The starting design was an antibody Fv directed at a cyanovirin-N domain-containing protein from leotiomyceta, of which the sequence shown may be one domain. The structures and binding effects described here came from modelling and are not experimental results.

Target: MHFQTLLPAAVLLLATTVQGAHITWKRHSTNTCNDSGGQWHQATPGQCNALSETDRAIEIYVDDRNCNFVAYANQGCTGAVQHKYHGRGCHDMRSNDWSLRMEC

Starting design: VH: EVQLVESGGGLVQPGGSLRLSCAASGFTVYNYYIHWVRQAPGKGLEWVASIFPLADDTSYADSVKGRFTISADTSKNTAYLQMNSLRAEDTAVYYCARQDLTDVTGTRASYYFDYWGQGTLVTVSS VL: DIQMTQSPSSLSASVGDRVTITCRASQSTDTYLAWYQQKPGKAPKLLIYSDSTLQSGVPSRFSGSRSGTDFTLTISSLQPEDFATYYCQQKGGRSTPWTFGQGTKVEIK

Structure prediction before any mutation:
């Protein structure tokens, strides 16, 4: 336990998971993410995120390598899994995506 | 416990400069939009600037563009407002505030400030 | 730009009264509205977000609603600790995205 007694409390807090796993993302009205998209959002595991008929793509800025952003056919993250988005960048939504959930 | 503590306010002459600090605890500024909102004596609230440090996304009110710079030092969990070319109309209490990014909507976007600091007074006077 | 017109600018009320405060947006927006309480010498505190959702720890006597461009904060039974100034807030306008109402001061009668 000498290691823990030598660490200041601030260092220990920074070294522990300050936040849970997140996907930093935004919606886009174009297939190529060349519209502004507005503000960034943080997705958390298990939280369902609605999509609208005008959403054509999503942009992922920060991904979590142990998790996917899973697309569903219906609102409320119900119905068939349409796609699993992974990796930083623009993702053209070519399937019938109506909701997204970060799943780990 | 989420806390925001502003500091660096004071008396400054017109044309002068001042740097405000917003020290955060109980959360990591890296993962949130941090805002500066000001309130002139006896007046209402006015948004000034925002930063999302993770994406380096900054925005400014027209009244301060080119004069104020918002920044963050994530190693110190602190946001800053550098105020240059100060004017009498910049006299106000300056609050920092946190915006929650996890409120994802159905039909409307939700934009609100869930935690505020106590404020720091900036007086610009000859 | 979106302007928020808050009314009344002040009101006097007694403990136990029902208090209603309105904000009117100058045009329709695709954003929700928030309400804040501010006591003298203190920072604003979030009361209501997403038009009608109470922030954690806010008493159920507070409620919010929307009808078109009209937004209402209601205090069903005013308590001594509710004497404060109340602000509405919405993100508006392309060049000035954050707009506050001018405030409503609630005073003891």
């Amino acid at each position: 336990m000498h290691f823990q007694t030598l660490l200041p409390a601030a260092v220990l807090l920074l070294a522990t998971t300050v936040q849970g796993a997140h996907i930093t993302w935004k919606r886009h009205s174009t297939n190529t993410c060349n519209d502004s998209g507005g503000q960034w959002h943080q997705a958390t595991p298990g939280q369902c995120n609605a999509l609208s008929e005008t959403d054509r793509a999503i942009e992922i800025y920060v991904d979590d390598r142990n998790c996917n952003f899973v697309a569903y056919a219906n609102q409320g993250c119900t119905g068939a899994v349409q796609h699993k988005y992974h990796g930083r960048g623009c993702h053209d939504m070519r399937s019938n995506d109506w909701s997204l959930r970060m799943e780990c | 416990e989420v806390q925001l503590v502003e500091s660096g306010g004071g008396l400054v002459q017109p044309g002068g400069s001042l740097r405000l600090s917003c020290a955060a605890s109980g959360f990591t500024v890296y993962n949130y939009y941090i805002h500066w909102v000001r309130q002139a004596p006896g007046k209402g609230l006015e948004w000034v600037a925002s930063i999302f440090p993770l994406a380096d996304d900054t925005s400014y009110a027209d009244s301060v563009k080119g004069r104020f710079t918002i920044s963050a030092d994530t190693s110190k969990n602190t946001a800053y407002l550098q105020m240059n070319s100060l004017r009498a109309e910049d006299t106000a209490v300056y609050y920092c505030a946190r915006q929650d990014l996890t409120d994802v909507t159905g039909t409307r976007a939700s934009y609100y400030f869930d935690y505020w600091g106590q404020g720091t007074l900036v007086t610009v006077s000859s | 730009d979106i302007q928020m017109t808050q009314s009344p600018s002040s009101l006097s009320a007694s403990v136990g009264d029902r208090v209603t405060i309105t904000c009117r947006a100058s045009q329709s927006t695709d954003t929700y509205l928030a309400w804040y309480q501010q006591k003298p010498g203190k920072a604003p505190k979030l009361l209501i977000y997403s038009d009608s959702t109470l922030q954690s720890g806010v008493p159920s006597r507070f409620s919010g609603s929307r009808s078109g461009t009209d937004f209402t904060l209601t205090i069903s039974s005013l308590q001594p600790e509710d004497f404060a100034t109340y602000y509405c807030q919405q993100k508006g306008g392309r060049s000035t995205p954050w707009t506050f109402g001018q405030g409503t001061k609630v005073e003891i009668k």

Numbering runs sequentially along each chain. Antibody residues are marked heavy or light, and unmarked residues belong to the target.

The Fv sat on the target through its heavy-chain loops. In CDR-H2, heavy F52, L54, A55 and D57 covered a patch formed by T24, W40, Y61 and V62. Heavy Y33, Q99 and Y111 gathered around Q39, with heavy Y33 also hydrogen-bonding to the W40 backbone, while heavy L101 lay against H41 and Q42. This design was the first reference.

## Variant 1: heavy L101I and T102R

Heavy L101 packed against H41 and Q42, and heavy T102 only grazed Q42, T44 and Q47. Substituting both left predicted affinity about the same, and the reference stood. The isoleucine kept the packing and added a backbone-to-backbone hydrogen bond with Q42, while the arginine rested on Q42. These gains brought no evident benefit.

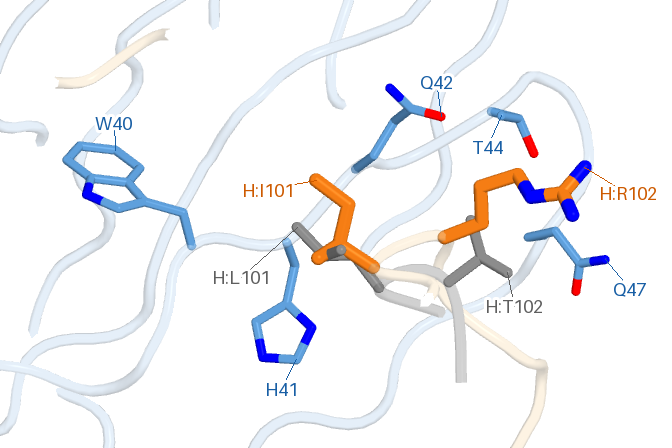
Heavy L101I and T102R near H41, Q42 and Q47, with old side chains in gray, new ones in orange and target residues in blue. Only one of the repeated predictions is pictured each time, with dashes for its possible hydrogen bonds; the text follows the consensus of the predictions, so the two can differ.

## Variant 2: heavy L54E and D103T

Heavy L54 lay on T24, Y61 and V62, whereas heavy D103 had no lasting contact. The pair was expected to enhance affinity and became the reference. The glutamate still packed on T24 and V62 and now hydrogen-bonded to H22, T24 and Q42, suggesting that a carboxylate suited this polar rim. The threonine merely brushed Q47, but neighboring heavy V104 gained packing on H41 and a backbone bond with A50, and heavy N31 bonded to Q19. Either substitution may have contributed.

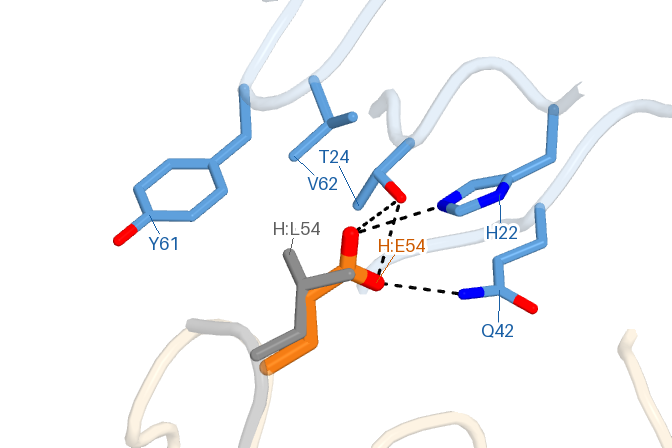
Heavy L54E among H22, T24, Q42, Y61 and V62.

## Variant 3: heavy F52D and light R94L

Heavy F52 packed on T24 and W40. Light R94 touched G37 and the like-charged R27 and formed a salt bridge with D55. Replacing them was computed to be strongly unfavorable, and no reliable pose emerged. Putting a charge in place of a ring beside W40 could have been costly, as could losing the salt bridge.

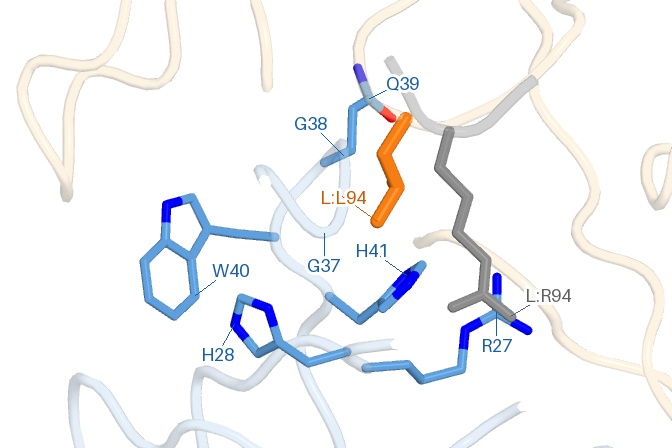
Light R94L, overlaid on the reference pose near R27, G37 and G38.

## Variant 4: heavy F52I and L101Q

These substitutions replaced the ring on T24 and W40 and the leucine on Q42. Predicted affinity was far lower. The Fv sat differently, with the isoleucine skimming A50, S52 and Q75 and the glutamine hydrogen-bonding to Q75. The original placement perhaps depended on a flat ring at heavy 52, a nonpolar residue at heavy 101, or both.

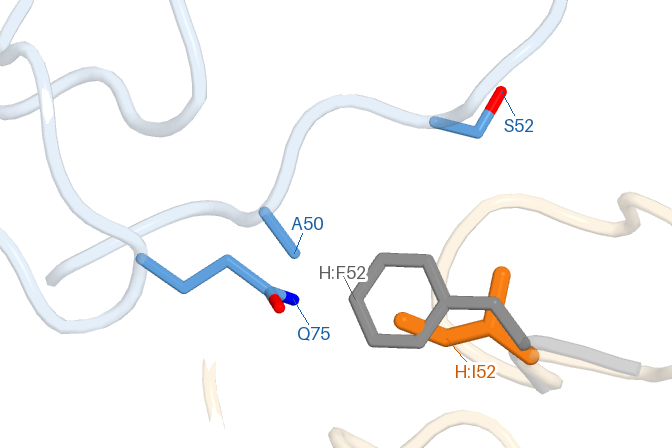
Heavy F52I near A50, S52 and Q75, with the reference overlaid on the variant's pose.

## Variant 5: heavy Y33F and V104M

Heavy Y33 packed on Q39 and bonded to the W40 backbone. Heavy V104 nestled against W25, R27 and H41 and shared a backbone bond with A50. The variant was expected to hurt greatly and could not be placed with confidence. Phenylalanine lacks tyrosine's hydrogen-bonding hydroxyl, and methionine may have been too long for the valine's niche.

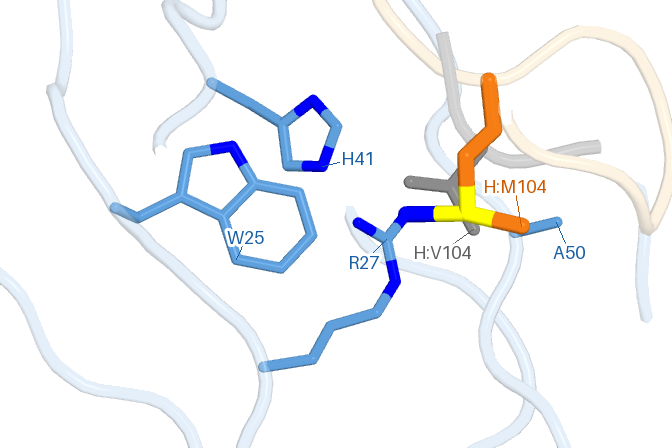
Heavy V104M beside W25, R27, H41 and A50.

## Variant 6: heavy T103E and light R94M

Heavy T103 scarcely reached Q47, while light R94 lay on R27 and G37 and paired with D55. This combination was expected to reduce affinity. The glutamate gained a salt bridge with R27 and a hydrogen bond to H41, and the methionine packed on G37 and G38. However, the D55 bridge and the backbone bond between heavy V104 and A50 disappeared, which apparently outweighed the gains.

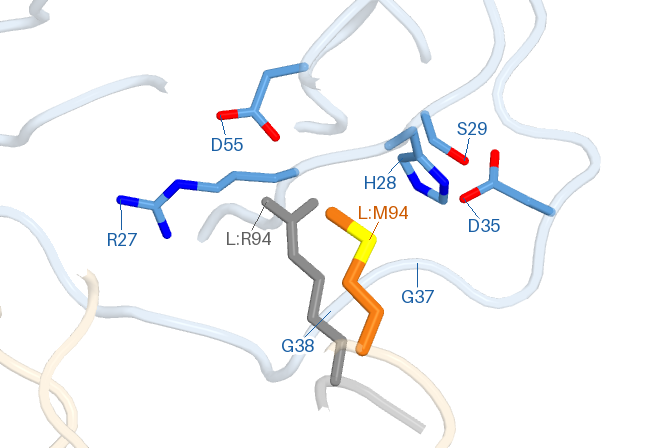
Light R94M near R27, G37, G38 and D55.

## Variant 7: heavy F52Y and D57T

Both original residues packed on W40, and heavy F52 also met T24. Predicted affinity fell sharply. In a different pose, the tyrosine hydrogen-bonded to Q75 and the threonine to S52. The site around W40 may have had little tolerance for an added hydroxyl or a branched neighbor.

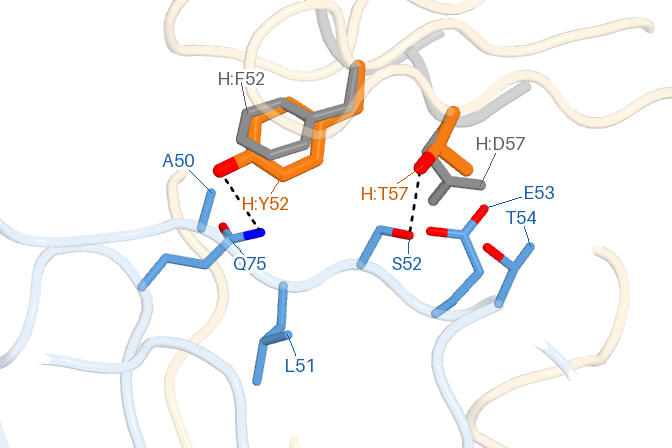
Heavy F52Y and D57T near A50, S52, T54 and Q75, with the reference overlaid on the variant's pose.

## Variant 8: heavy A109L and light K91A

Heavy A109 made only glancing contact with R27, and light K91 packed on Q39. The computed effect was roughly neutral, so the reference was kept. The leucine reached R27 and H41, but the alanine lost touch with the target. Packing by light R94 on R27 and light W98 on Q39 also lapsed, as did the heavy N31 bond to Q19. Gains and losses may have cancelled.

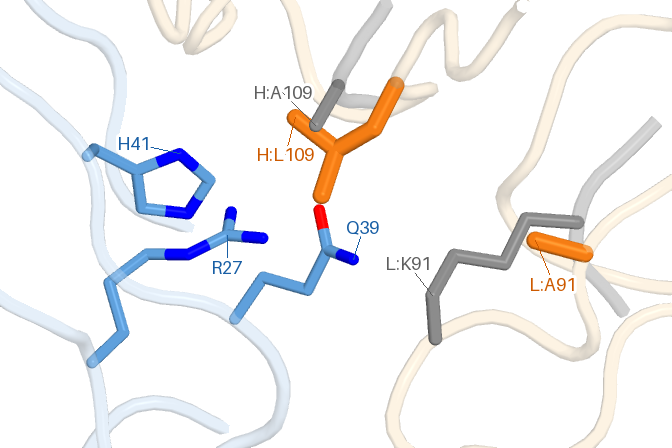
Heavy A109L and light K91A with R27, Q39 and H41.

## Variant 9: heavy L101I and A109M

In the reference, heavy L101 packed on Q42 and heavy A109 just reached R27. Predicted affinity was higher, and this variant became the reference. The isoleucine packed on H41 and Q42 and again made the backbone bond with Q42, while the methionine lay on R27. Heavy N31 also engaged Q42, although light K91 left Q39. A flexible nonpolar chain plausibly suited the arginine's aliphatic stem, but neither substitution was tested alone.

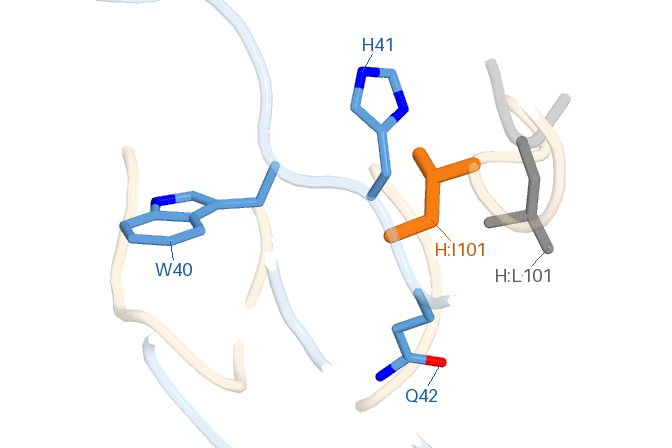
Heavy L101I beside W40, H41 and Q42.

## Variant 10: heavy N31G and D57K

Heavy N31 now packed against Q42 and hydrogen-bonded to it, and heavy D57 rested on W40. The substitutions were expected to reduce affinity greatly, and no dependable pose was found. Glycine removed the amide and lysine brought a longer chain of opposite charge, so either could have unsettled the interface.

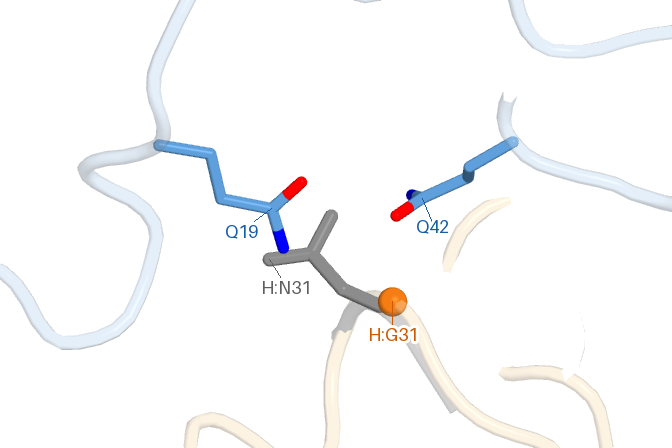
Heavy N31G near Q19 and Q42.

## Variant 11: heavy D57Y and Y111Q

Here the aspartate on W40 became aromatic, and the tyrosine on Q39 became an amide. The result was computed to be highly unfavorable, with no settled placement. Crowding beside W40 and the loss of a broad surface against Q39 were both possible causes.

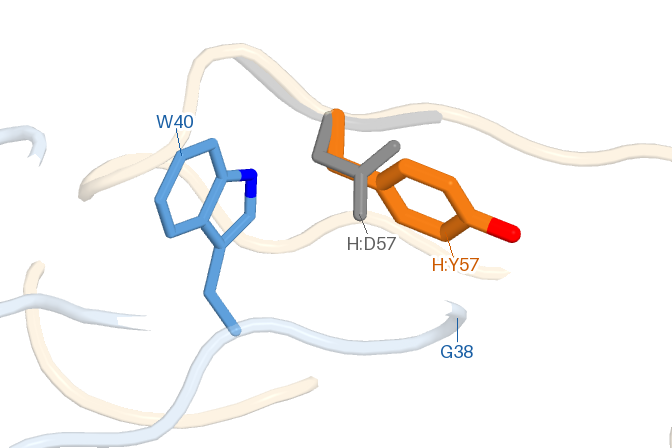
Heavy D57Y, overlaid on the reference pose near G38 and W40.

## Variant 12: heavy F52Y and E54Y

Heavy F52 touched T24, W40 and Q42, and heavy E54 bonded to H22, T24 and Q42. With tyrosine at both positions, predicted affinity was much lower and the pose uncertain. Two bulkier side chains may not have fitted, and a single hydroxyl was unlikely to reproduce the carboxylate's network.

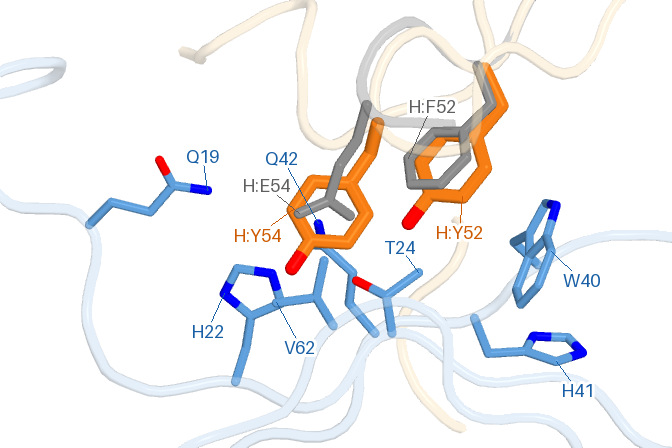
Heavy E54Y and F52Y, overlaid on the reference pose around H22, T24, W40 and Q42.

## Variant 13: heavy N31D and Y111H

Heavy N31 bonded to Q42, and heavy Y111 lay against Q39. These modest-looking substitutions were expected to hurt badly and gave no trustworthy pose. Aspartate lacks the amide's hydrogen-bond donor and would add a second acid near Q42, while histidine offers a smaller ring. Either might have mattered.

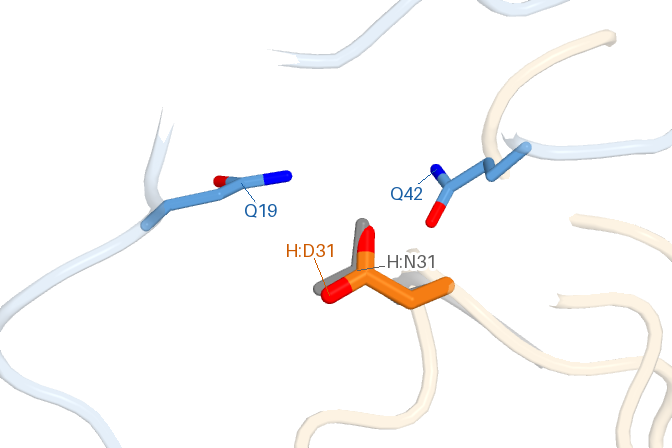
Heavy N31D, overlaid on the reference pose near Q19 and Q42.

## Variant 14: heavy F52Y and T102R

Heavy F52 sat against T24, W40 and Q42, while heavy T102 lightly touched Q42, Q47 and N49. Predicted affinity dropped steeply, and the complex could not be modelled with confidence. Heavy T102R had been tolerated in variant 1, albeit on another background, which made the tyrosine hydroxyl the likelier cause.

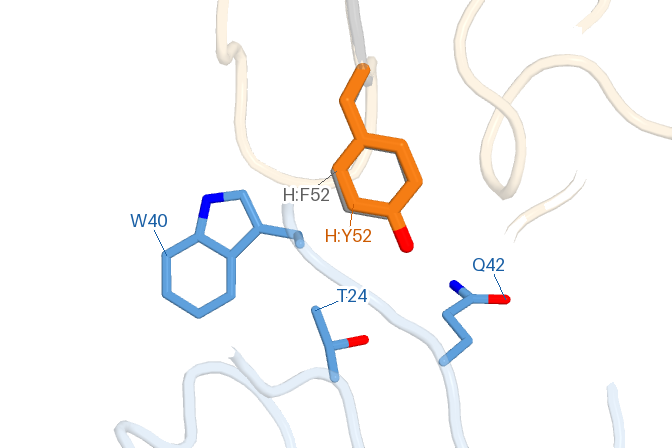
Heavy F52Y, overlaid on the reference pose beside T24, W40 and Q42.

## Variant 15: heavy N31L and A55F

Heavy N31 supplied a hydrogen bond to Q42, and the small heavy A55 packed on W40 and Y61. The pair was computed to be very unfavorable. The leucine made no stable contact. The phenylalanine reached T24, W40 and Y61, but heavy F52 lost T24 and Q42, and heavy E54 lost its bond to T24. The new ring seemed to displace its neighbors, and a few gains elsewhere did not compensate.

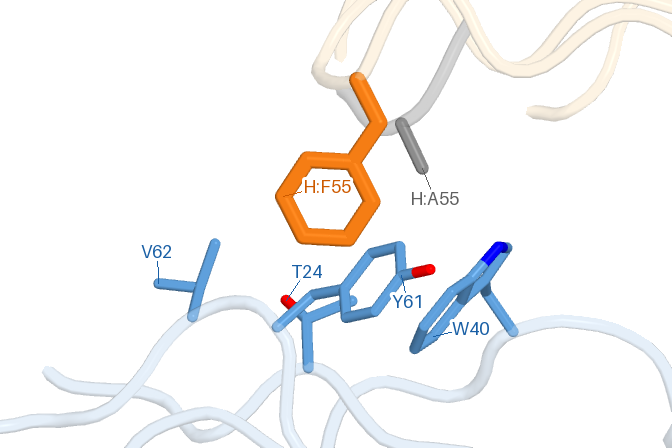
Heavy A55F among T24, W40, Y61 and V62.

## Variant 16: heavy T107E and light R94G

Heavy T107 packed on S52, and light R94 touched R27 and G37 while bridging to D55. Substituting them was expected to reduce affinity substantially. Neither new residue held a contact, although light K91 returned to Q39. As in the other light R94 variants, losing the salt bridge probably contributed.

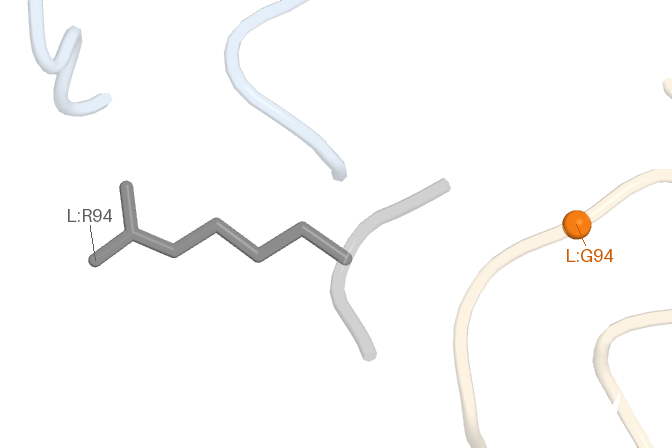
Light R94G, with the reference overlaid on the variant's pose and no target residue near enough to draw.

## Variant 17: heavy V104L and Y111W

Heavy V104 packed on W25, R27 and H41 and made backbone bonds with N49 and A50, while heavy Y111 packed on Q39. Predicted affinity was lower with the larger residues. The leucine kept the packing and the A50 bond but not the N49 bond, and the tryptophan traded packing for a hydrogen bond to Q39. Light S95 gained a bond to S36, but heavy N31 and F52 stopped packing on Q42, suggesting that the extra bulk shifted the fit.

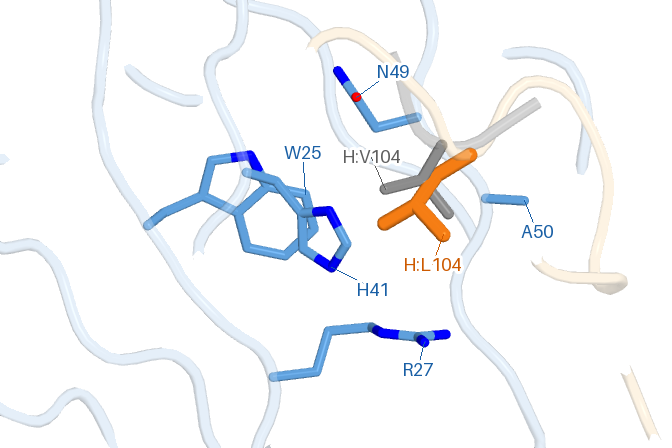
Heavy V104L near W25, R27, H41, N49 and A50.

## What the target favored

The best design was variant 9, carrying heavy L54E, D103T, L101I and A109M. Its predicted affinity was far higher than that of the starting design, and its interface was modelled with moderate confidence.

Final design: VH: EVQLVESGGGLVQPGGSLRLSCAASGFTVYNYYIHWVRQAPGKGLEWVASIFPEADDTSYADSVKGRFTISADTSKNTAYLQMNSLRAEDTAVYYCARQDITTVTGTRMSYYFDYWGQGTLVTVSS VL: DIQMTQSPSSLSASVGDRVTITCRASQSTDTYLAWYQQKPGKAPKLLIYSDSTLQSGVPSRFSGSRSGTDFTLTISSLQPEDFATYYCQQKGGRSTPWTFGQGTKVEIK

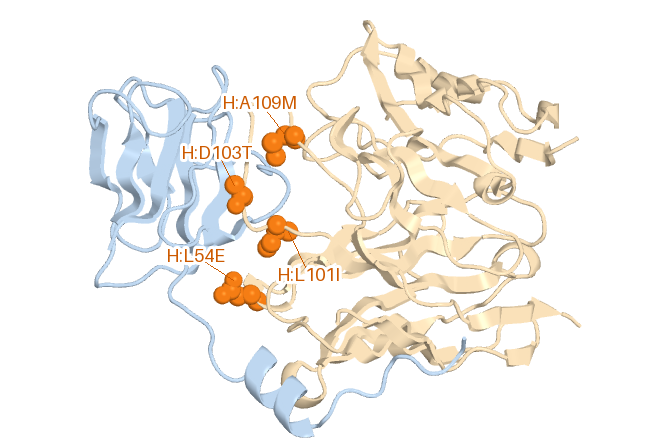
The final complex, with the target in pale blue, the Fv in pale orange and the substituted side chains as orange spheres.

Because substitutions came in pairs, each positional preference remained an inference. Around W40, the predictions favored phenylalanine at heavy 52, a small residue at heavy 55 and aspartate at heavy 57. Around Q39, they favored tyrosines at heavy 33 and 111, with heavy Q99 and light W98 also in contact. The polar rim of H22, T24 and Q42 suited glutamate at heavy 54, with asparagine at heavy 31 also bonding to Q42.

In CDR-H3, the preferred residues were isoleucine at heavy 101 against H41 and Q42, threonine at heavy 103 bonding to Q47, compact valine at heavy 104 beside W25, and methionine at heavy 109 along R27. Arginine at light 94 was favored for pairing with D55, despite the nearby positive charge of R27.

The predictions argued against replacing heavy F52, even with tyrosine, against adding bulk at heavy 55, 57 or 104, and against giving up established hydrogen bonds or the D55 salt bridge for new contacts elsewhere.